Interviewer: The target is a VOC family protein from Pseudoalteromonas.

Target sequence: MSNPFHLSLVVPELRLSEEFYVNFLGCKKGRDTGKWIDIIFFGHQLTLHQETETMKAQSIDHFGVILEKAEWLSIIQKVEVDTLPFVLPPNEKTNDDNSESGKFIINDPAGNLIEFKFYKKSPLIIVS

Starting minibinder: MSRGKRMARAMSILRIVRPAGQQQKAMRELIKVEGDREEVEKIADKYNMSAKRKKELIKALFE

Here is the predicted structure of the unmutated complex.
């Protein structure tokens, strides 16, 4: 992927969210100003901002990442070992082209929904 | 278990709160009092959580 995605979130307690993404999900941290931090979210930039009186979270439905199946399964293992409830339990299906895909959804500590997916045949490739 | 993981568990339980606007309010309030069991119980009552869900919330945060 030549152009990483960027997402910015405002969270109620920056250190609480940092602990989840860095220590639980295994993401590395980039820049850290104390008021905001960069999480290297599976090759993309997730910036977390500390909520203030003048900076409040705005609602998004969910976000996520498409992973290779092996990494998708490894995240499931972490979730299950720590007994974190799924918002959407892991499910797999065979698509119309006979390829396989799967997804699950969890909450982060700020209540954001994170969807983890895999595709055996990437939908991002246009075959001509 | 770390605070981040306990709070992520609690957020999953709070998704039962309806409508979605009340759900987000409950989540924000919960973070502010996460270490105080009595205050967490008050939030569960305020948002009309069943006794079963209230127990699940307490377990998620304090076990």
């Amino acid at each position: 992927m030549s152009n990483p995605f960027h997402l910015s979130l405002v969270v109620p307690e920056l250190r609480l969210s940092e602990e989840f993404y860095v220590n639980f999900l295994g993401c590395k941290k980039g820049r850290d100003t104390g008021k905001w931090i960069d999480i290297i979210f599976f090759g993309h930039q997730l910036t977390l901002h500390q909520e203030t009186e003048t900076m409040k979270a705005q609602s998004i439905d969910h976000f996520g990442v498409i992973l290779e199946k092996a990494e998708w399964l490894s995240i499931i293992q972490k979730v299950e070992v720590d007994t974190l409830p799924f918002v959407l339990p892991p499910n797999e299906k065979t698509n119309d082209d006979n390829s396989e895909s799967g997804k699950f959804i969890i909450n982060d500590p700020a209540g954001n929904l994170i969807e983890f997916k895999f595709y055996k045949k990437s939908p991002l490739i246009i075959v001509s | 278990m770390s605070r981040g993981k306990r709070m992520a568990r609690a957020m999953s339980i709070l998704r039962i709160v309806r409508p979605a606007g009340q759900q987000q309010k409950a989540m924000r309030e919960l973070i502010k009092v996460e270490g105080d069991r009595e205050e967490v119980e008050k939030i569960a009552d305020k948002y009309n959580m069943s006794a079963k869900r209230k127990k699940e919330l307490i377990k998620a945060l304090f076990e």

Designer: Every structure and outcome here is computed, with no binding measurements involved.

Interviewer: The first candidate changes the binder's first helix: M to Y at position 11, S to L at position 12 and R to M at position 15. M11 touches the target's N107 and P109 through G111, S12 hydrogen-bonds to P85 and N107, and R15 meets V87, N107 and L113. Would you anticipate weaker binding?

Designer: Yes, weaker binding is predicted, and no reliable pose emerges. Losing S12's hydrogen bonds may contribute, but the replacements can't be judged separately.

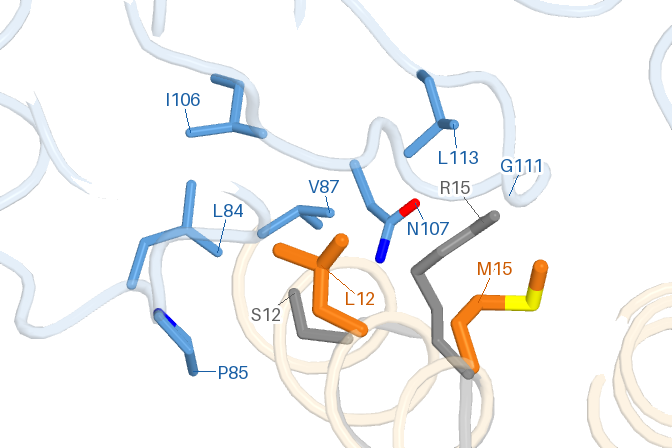
S to L at position 12 and R to M at position 15, overlaid on the earlier pose near target P85, V87 and N107, with old side chains gray, new ones orange and target residues blue. The close-ups each come from a single predicted structure, whose polar contacts are dashed; a bond that most other predictions lack is treated as absent in the text.

Interviewer: Next, A to Y at position 8 and R to G at position 9. A8 rests against target F20 and D108, R9 against L84 and P85. Which way does binding move?

Designer: Downward, in the prediction, with the placement uncertain. Tyrosine may be too bulky there, and glycine can loosen a helix.

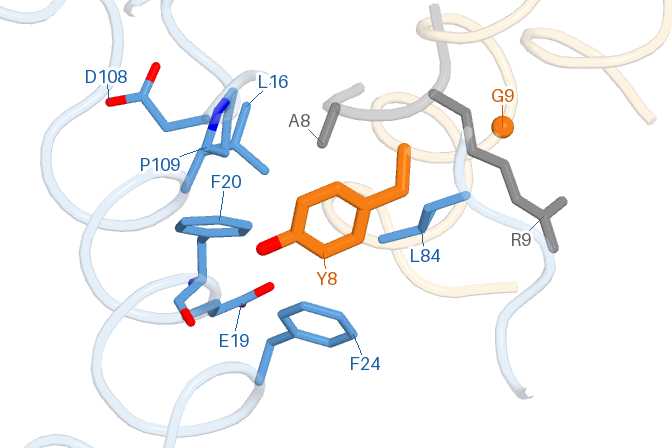
A to Y at position 8 and R to G at position 9, near target F20, L84 and D108.

Interviewer: Take K to R at position 5 and R to E at position 15. K5 touches target F24 and forms a salt bridge with D82; R15 lies against V87, N107 and L113. Does this at least match the incumbent, our best design so far?

Designer: No, it is predicted to fall short. Without a dependable pose, I can only suspect that glutamate lacks arginine's reach.

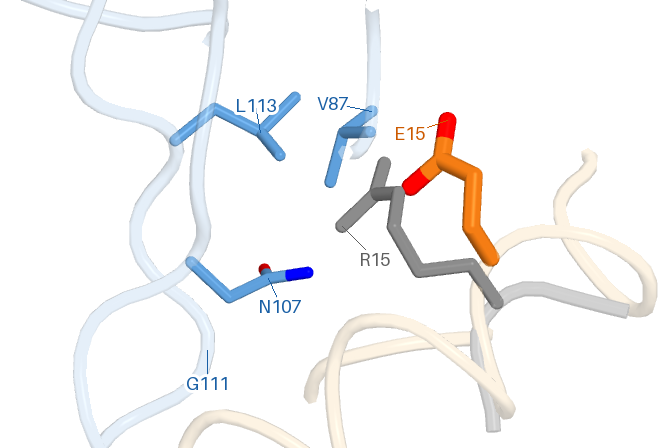
R to E at position 15, near target V87, N107 and L113.

Interviewer: Consider G to T at position 4, K to E at position 5 and R to K at position 15. G4's backbone hydrogen-bonds to target E19, K5 pairs with D82, and R15 reaches L113. Worth synthesizing for tighter binding?

Designer: No, it is expected to bind worse, so we keep the starting design. The pose is unresolved, though glutamate might repel D82.

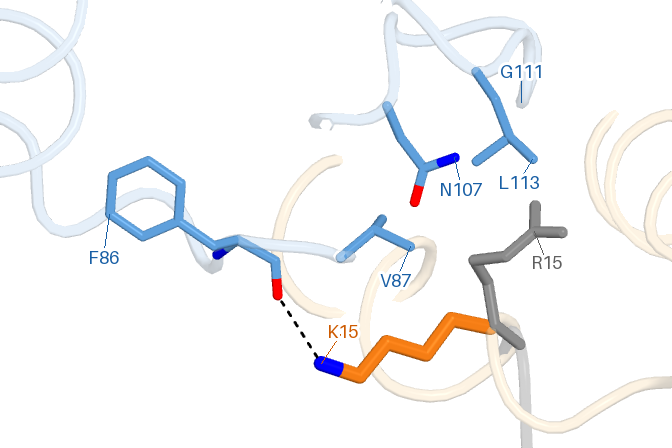
R to K at position 15, beside target V87, N107 and L113.

Interviewer: What about K to L at position 5 and A to V at position 8? K5 meets target F24 and D82, and A8 meets F20 and D108. Should I expect weaker binding?

Designer: No, better binding is predicted, and both carry forward. L5 gives up the salt bridge but adds target L84, which R9 stops touching. V8 extends to L84, N107 and P109. Together they probably fill this hydrophobic patch more fully.

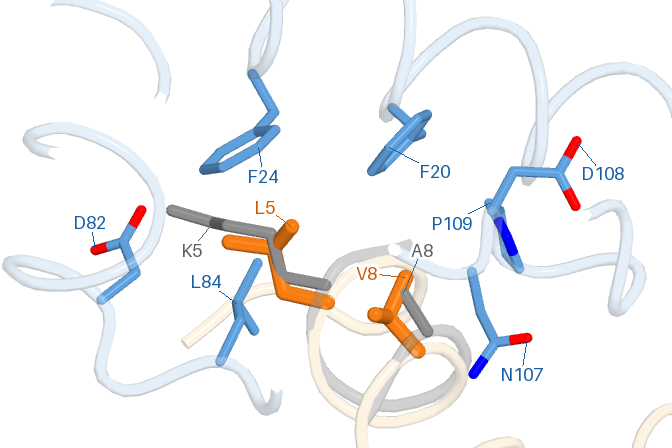
K to L at position 5 and A to V at position 8, among target F20, F24 and L84.

Interviewer: Now M to R at position 11 and R to Y at position 15. M11 sits on target N107, P109 and G111; R15 touches V87 and L113 and hydrogen-bonds to N107. Where does that push binding?

Designer: Sharply down, by prediction, leaving no trustworthy pose. Charge may suit methionine's spot poorly, and a rigid ring may not reproduce arginine's contacts.

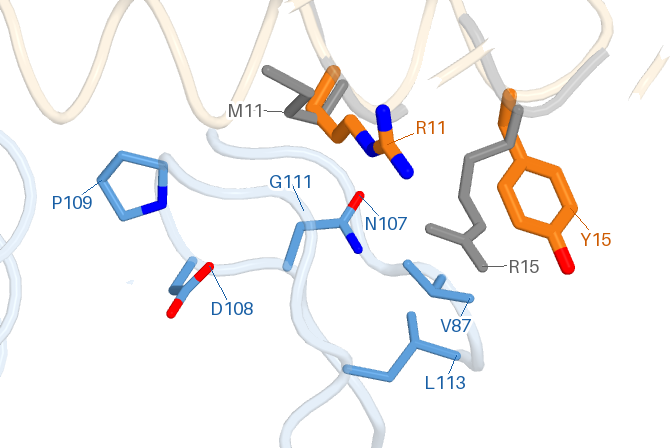
M to R at position 11 and R to Y at position 15, near target N107, P109 and L113.

Interviewer: Try G to A at position 4, where the backbone hydrogen-bonds to target E19. Is that at least as good as the incumbent?

Designer: Yes, it is predicted to surpass it, and takes its place. A4 nestles against target L16, E19 and F20, while M11 picks up A110. The added methyl probably fills a small gap, and alanine also favors a helix.

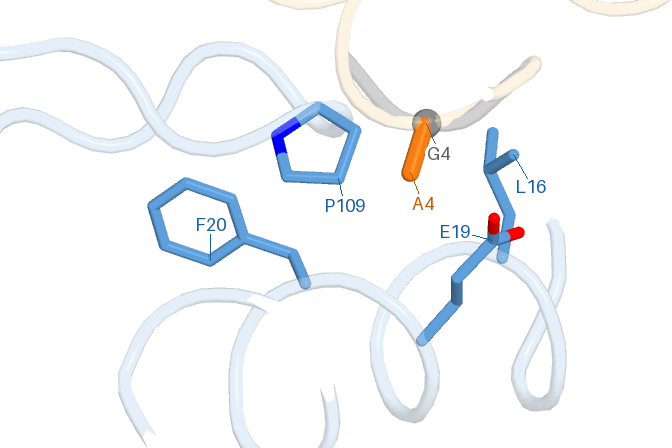
G to A at position 4, beside target L16, E19 and F20.

Interviewer: Then A to G at position 4, L to E at position 5 and, in the second helix, Q to A at position 24. A4 touches target L16, E19 and F20, L5 touches F24, D82 and L84, and Q24 grazes S59. Worth making?

Designer: No, predicted binding is far worse. G4 keeps only a backbone hydrogen bond, A24 has no stable contact, and S2 loses its hydrogen bond to target E19. E5 leaves F24 and sits near the likewise negative D82. Lost packing and repulsion probably combine.

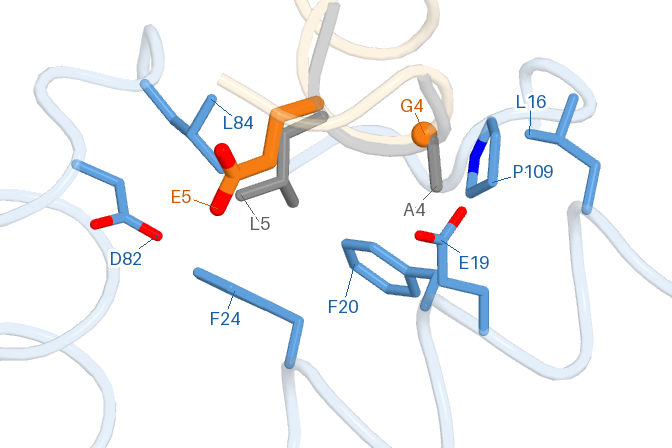
A to G at position 4 and L to E at position 5, near target F20, F24 and D82.

Interviewer: Suppose V to N at position 8 and R to H at position 9. V8 sits among target F20, L84 and N107 through P109. R9 hydrogen-bonds to D82 and T83 and touches P85. Would you anticipate a loss?

Designer: Yes, a large predicted loss. N8 hydrogen-bonds to N107 but leaves F20, D108 and P109, and H9 retains only P85. The new polar contacts apparently can't repay what the pair gives up.

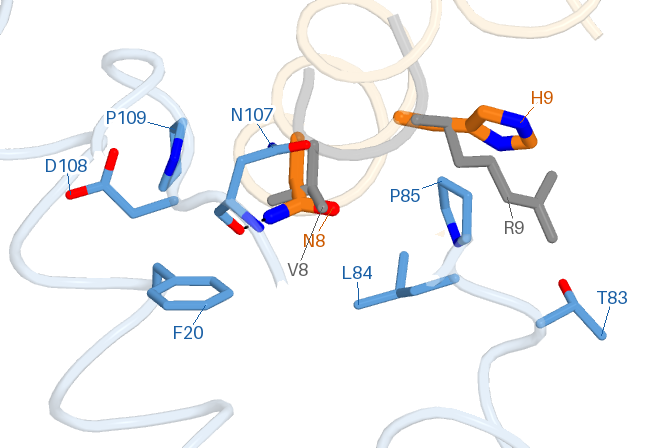
V to N at position 8 and R to H at position 9, near target F20, T83 and N107.

Interviewer: Here are R to E at position 3, E to Y at position 34 and N to G at position 48. R3 forms a salt bridge with target E13 and touches L16; the other two, in loops, have no lasting contact. Which direction?

Designer: Upward, in the model, and all are kept. E3 only brushes L16 and E19, and G48 makes no stable contact, but Y34 settles on L16. Binder I31 gains target E13 and A110, while M11 loses P109 and R15 loses V87. The new packing may outweigh the lost bridge, though no replacement is isolated.

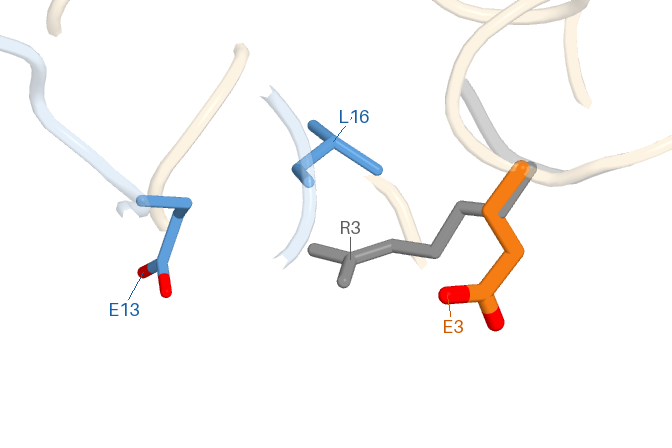
R to E at position 3, near target E13 and L16.

Interviewer: And R to K at position 9 alone? R9 hydrogen-bonds to target T83 and the D82 backbone, and touches P85. Does it meet the incumbent's standard?

Designer: Yes, predicted binding is about equal, so the incumbent stays. K9 keeps a hydrogen bond to T83 and leans on L84. Either long, positive side chain seems to serve.

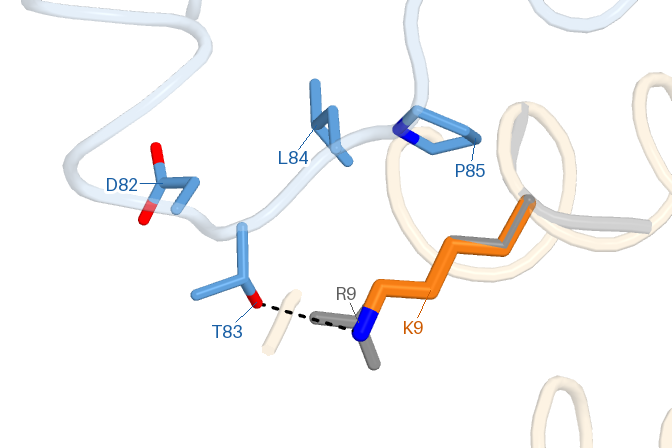
R to K at position 9, beside target D82, T83 and L84.

Interviewer: Take L to Y at position 5 and R to K at position 15. L5 contacts target F24, D82 and L84. R15 hydrogen-bonds to N107 and the G111 backbone, and rests on L113. Worth synthesizing?

Designer: No, much weaker binding is expected. Y5 keeps leucine's partners and adds a hydrogen bond to D82, but A4 loses target F20, and K15 hardly reaches its neighbors. Lysine probably can't reproduce the bonding of arginine's broad tip, though tyrosine may share the blame.

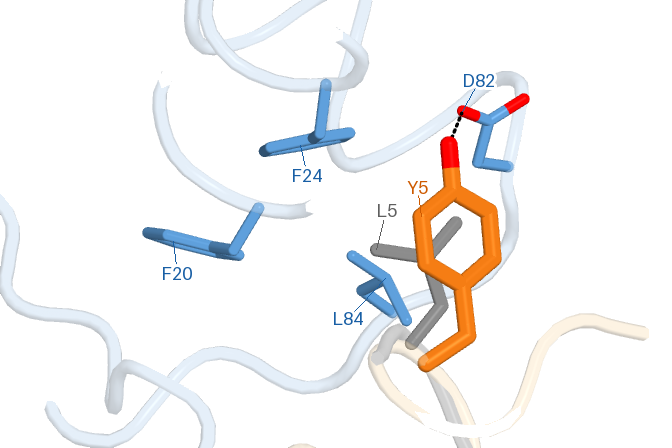
L to Y at position 5, among target F24, D82 and L84.

Interviewer: Next, L to R at position 5 and M to W at position 11. L5 occupies the target's F24, D82 and L84 patch; M11 touches N107 and G111. Should binding weaken?

Designer: Yes, greatly, according to the prediction. R5 forms a salt bridge with D82, and W11 adds A110 and a hydrogen bond to the P109 backbone. However, V8 loses target L84, and R15 loses G111 and L113. The bulkier pair may displace its neighbors.

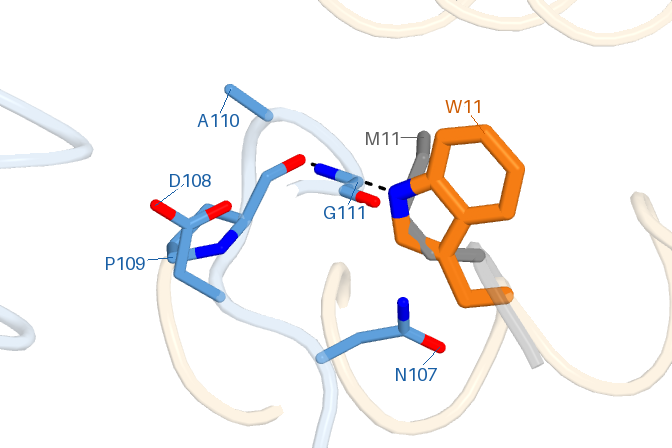
M to W at position 11, near target N107, P109 and G111.

Interviewer: Consider R to Y at position 9, R to P at position 28 and I to F at position 31. R9 hydrogen-bonds to target D82 and T83, R28 skims E51, and I31 contacts P12, E13 and A110. Which way does binding go?

Designer: Steeply down, as modelled. Y9 touches only P85, P28 has no stable contact, and F31 loses A110. M7 also leaves target L16, and R15's hydrogen bonds disappear. Proline may distort the second helix, shifting the interface.

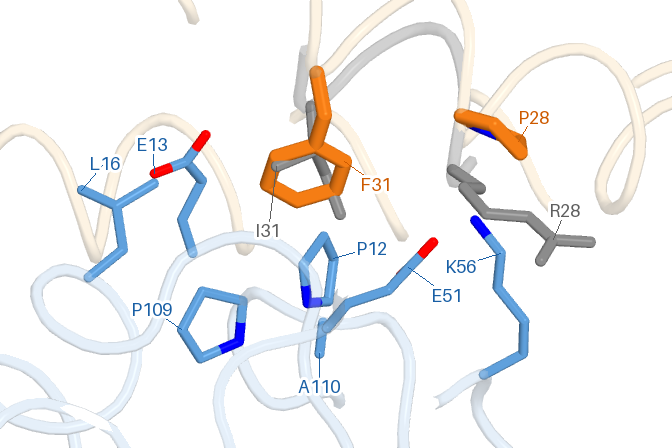
R to P at position 28 and I to F at position 31, near target P12, E13 and E51.

Interviewer: Now S to Q at position 12 and Q to R at position 24. S12 touches target P85, while Q24 has no persistent contact. Does this clear the incumbent's bar?

Designer: Yes, it is predicted to exceed it, and both carry forward. Q12 keeps P85, adds V87 and hydrogen-bonds to N107; R24 only brushes the target. M11 regains target P109 and K32 bonds to the P12 backbone, though R9 loses P85. Glutamine's reach and polar tip plausibly help, but it isn't tested alone.

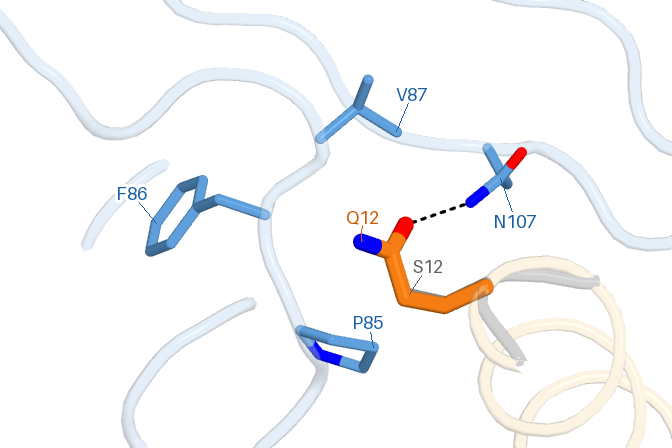
S to Q at position 12, beside target P85, V87 and N107.

Interviewer: Take R to K at position 9, R to L at position 18 and Y to H at position 34. R9 hydrogen-bonds to target D82 and T83, R18 in a loop has no regular partner, and Y34 rests on L16. Worth making?

Designer: Yes, tighter binding is predicted, so all are kept. K9 meets T83 and L84, L18 has no stable contact, and H34 grazes E13 and L16. Elsewhere, R15 regains target V87, R24 hydrogen-bonds to S59, and K32 trades P12 for a salt bridge with E51. Those shifts may help, but the replacements' own contacts don't explain the gain, and lysine alone was neutral earlier.

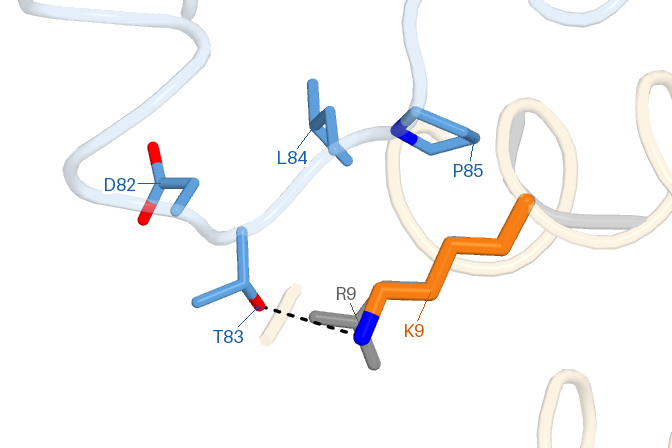
R to K at position 9, near target T83, L84 and P85.

Interviewer: Which design is best overall?

Designer: That last candidate, predicted to bind far better than the start, with a confidently modelled interface.

Final sequence: MSEALRMVKAMQILRIVLPAGQQRKAMRELIKVHGDREEVEKIADKYGMSAKRKKELIKALFE

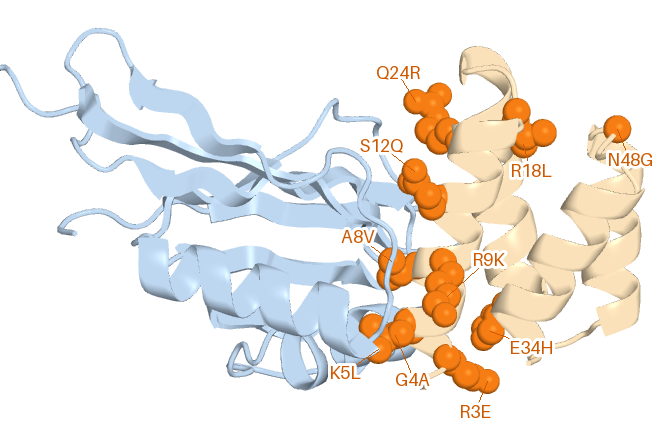
The final complex, with the target pale blue, the binder pale orange and side chains that differ from the start as orange spheres.

Interviewer: So what does this target want from a binder?

Designer: The predictions favor a first helix with compact hydrophobic side chains, A4, L5 and V8, against target L16, F20, F24 and L84, with M7 and M11 alongside P109. Longer side chains with polar tips suit the adjoining surface: lysine or arginine at position 9 for target T83, and Q12 and R15 for N107. From the second helix, I31 covers target P12, E13 and A110, while R24 and K32 reach S59 and E51.

They disfavor glycine at position 4, charge or a ring at 5, a bulky or polar residue at 8, proline at 28, and replacing M11 or R15, although most of that evidence comes from combined replacements. An extra salt bridge or hydrogen bond seems a poor trade when it disturbs the central packing.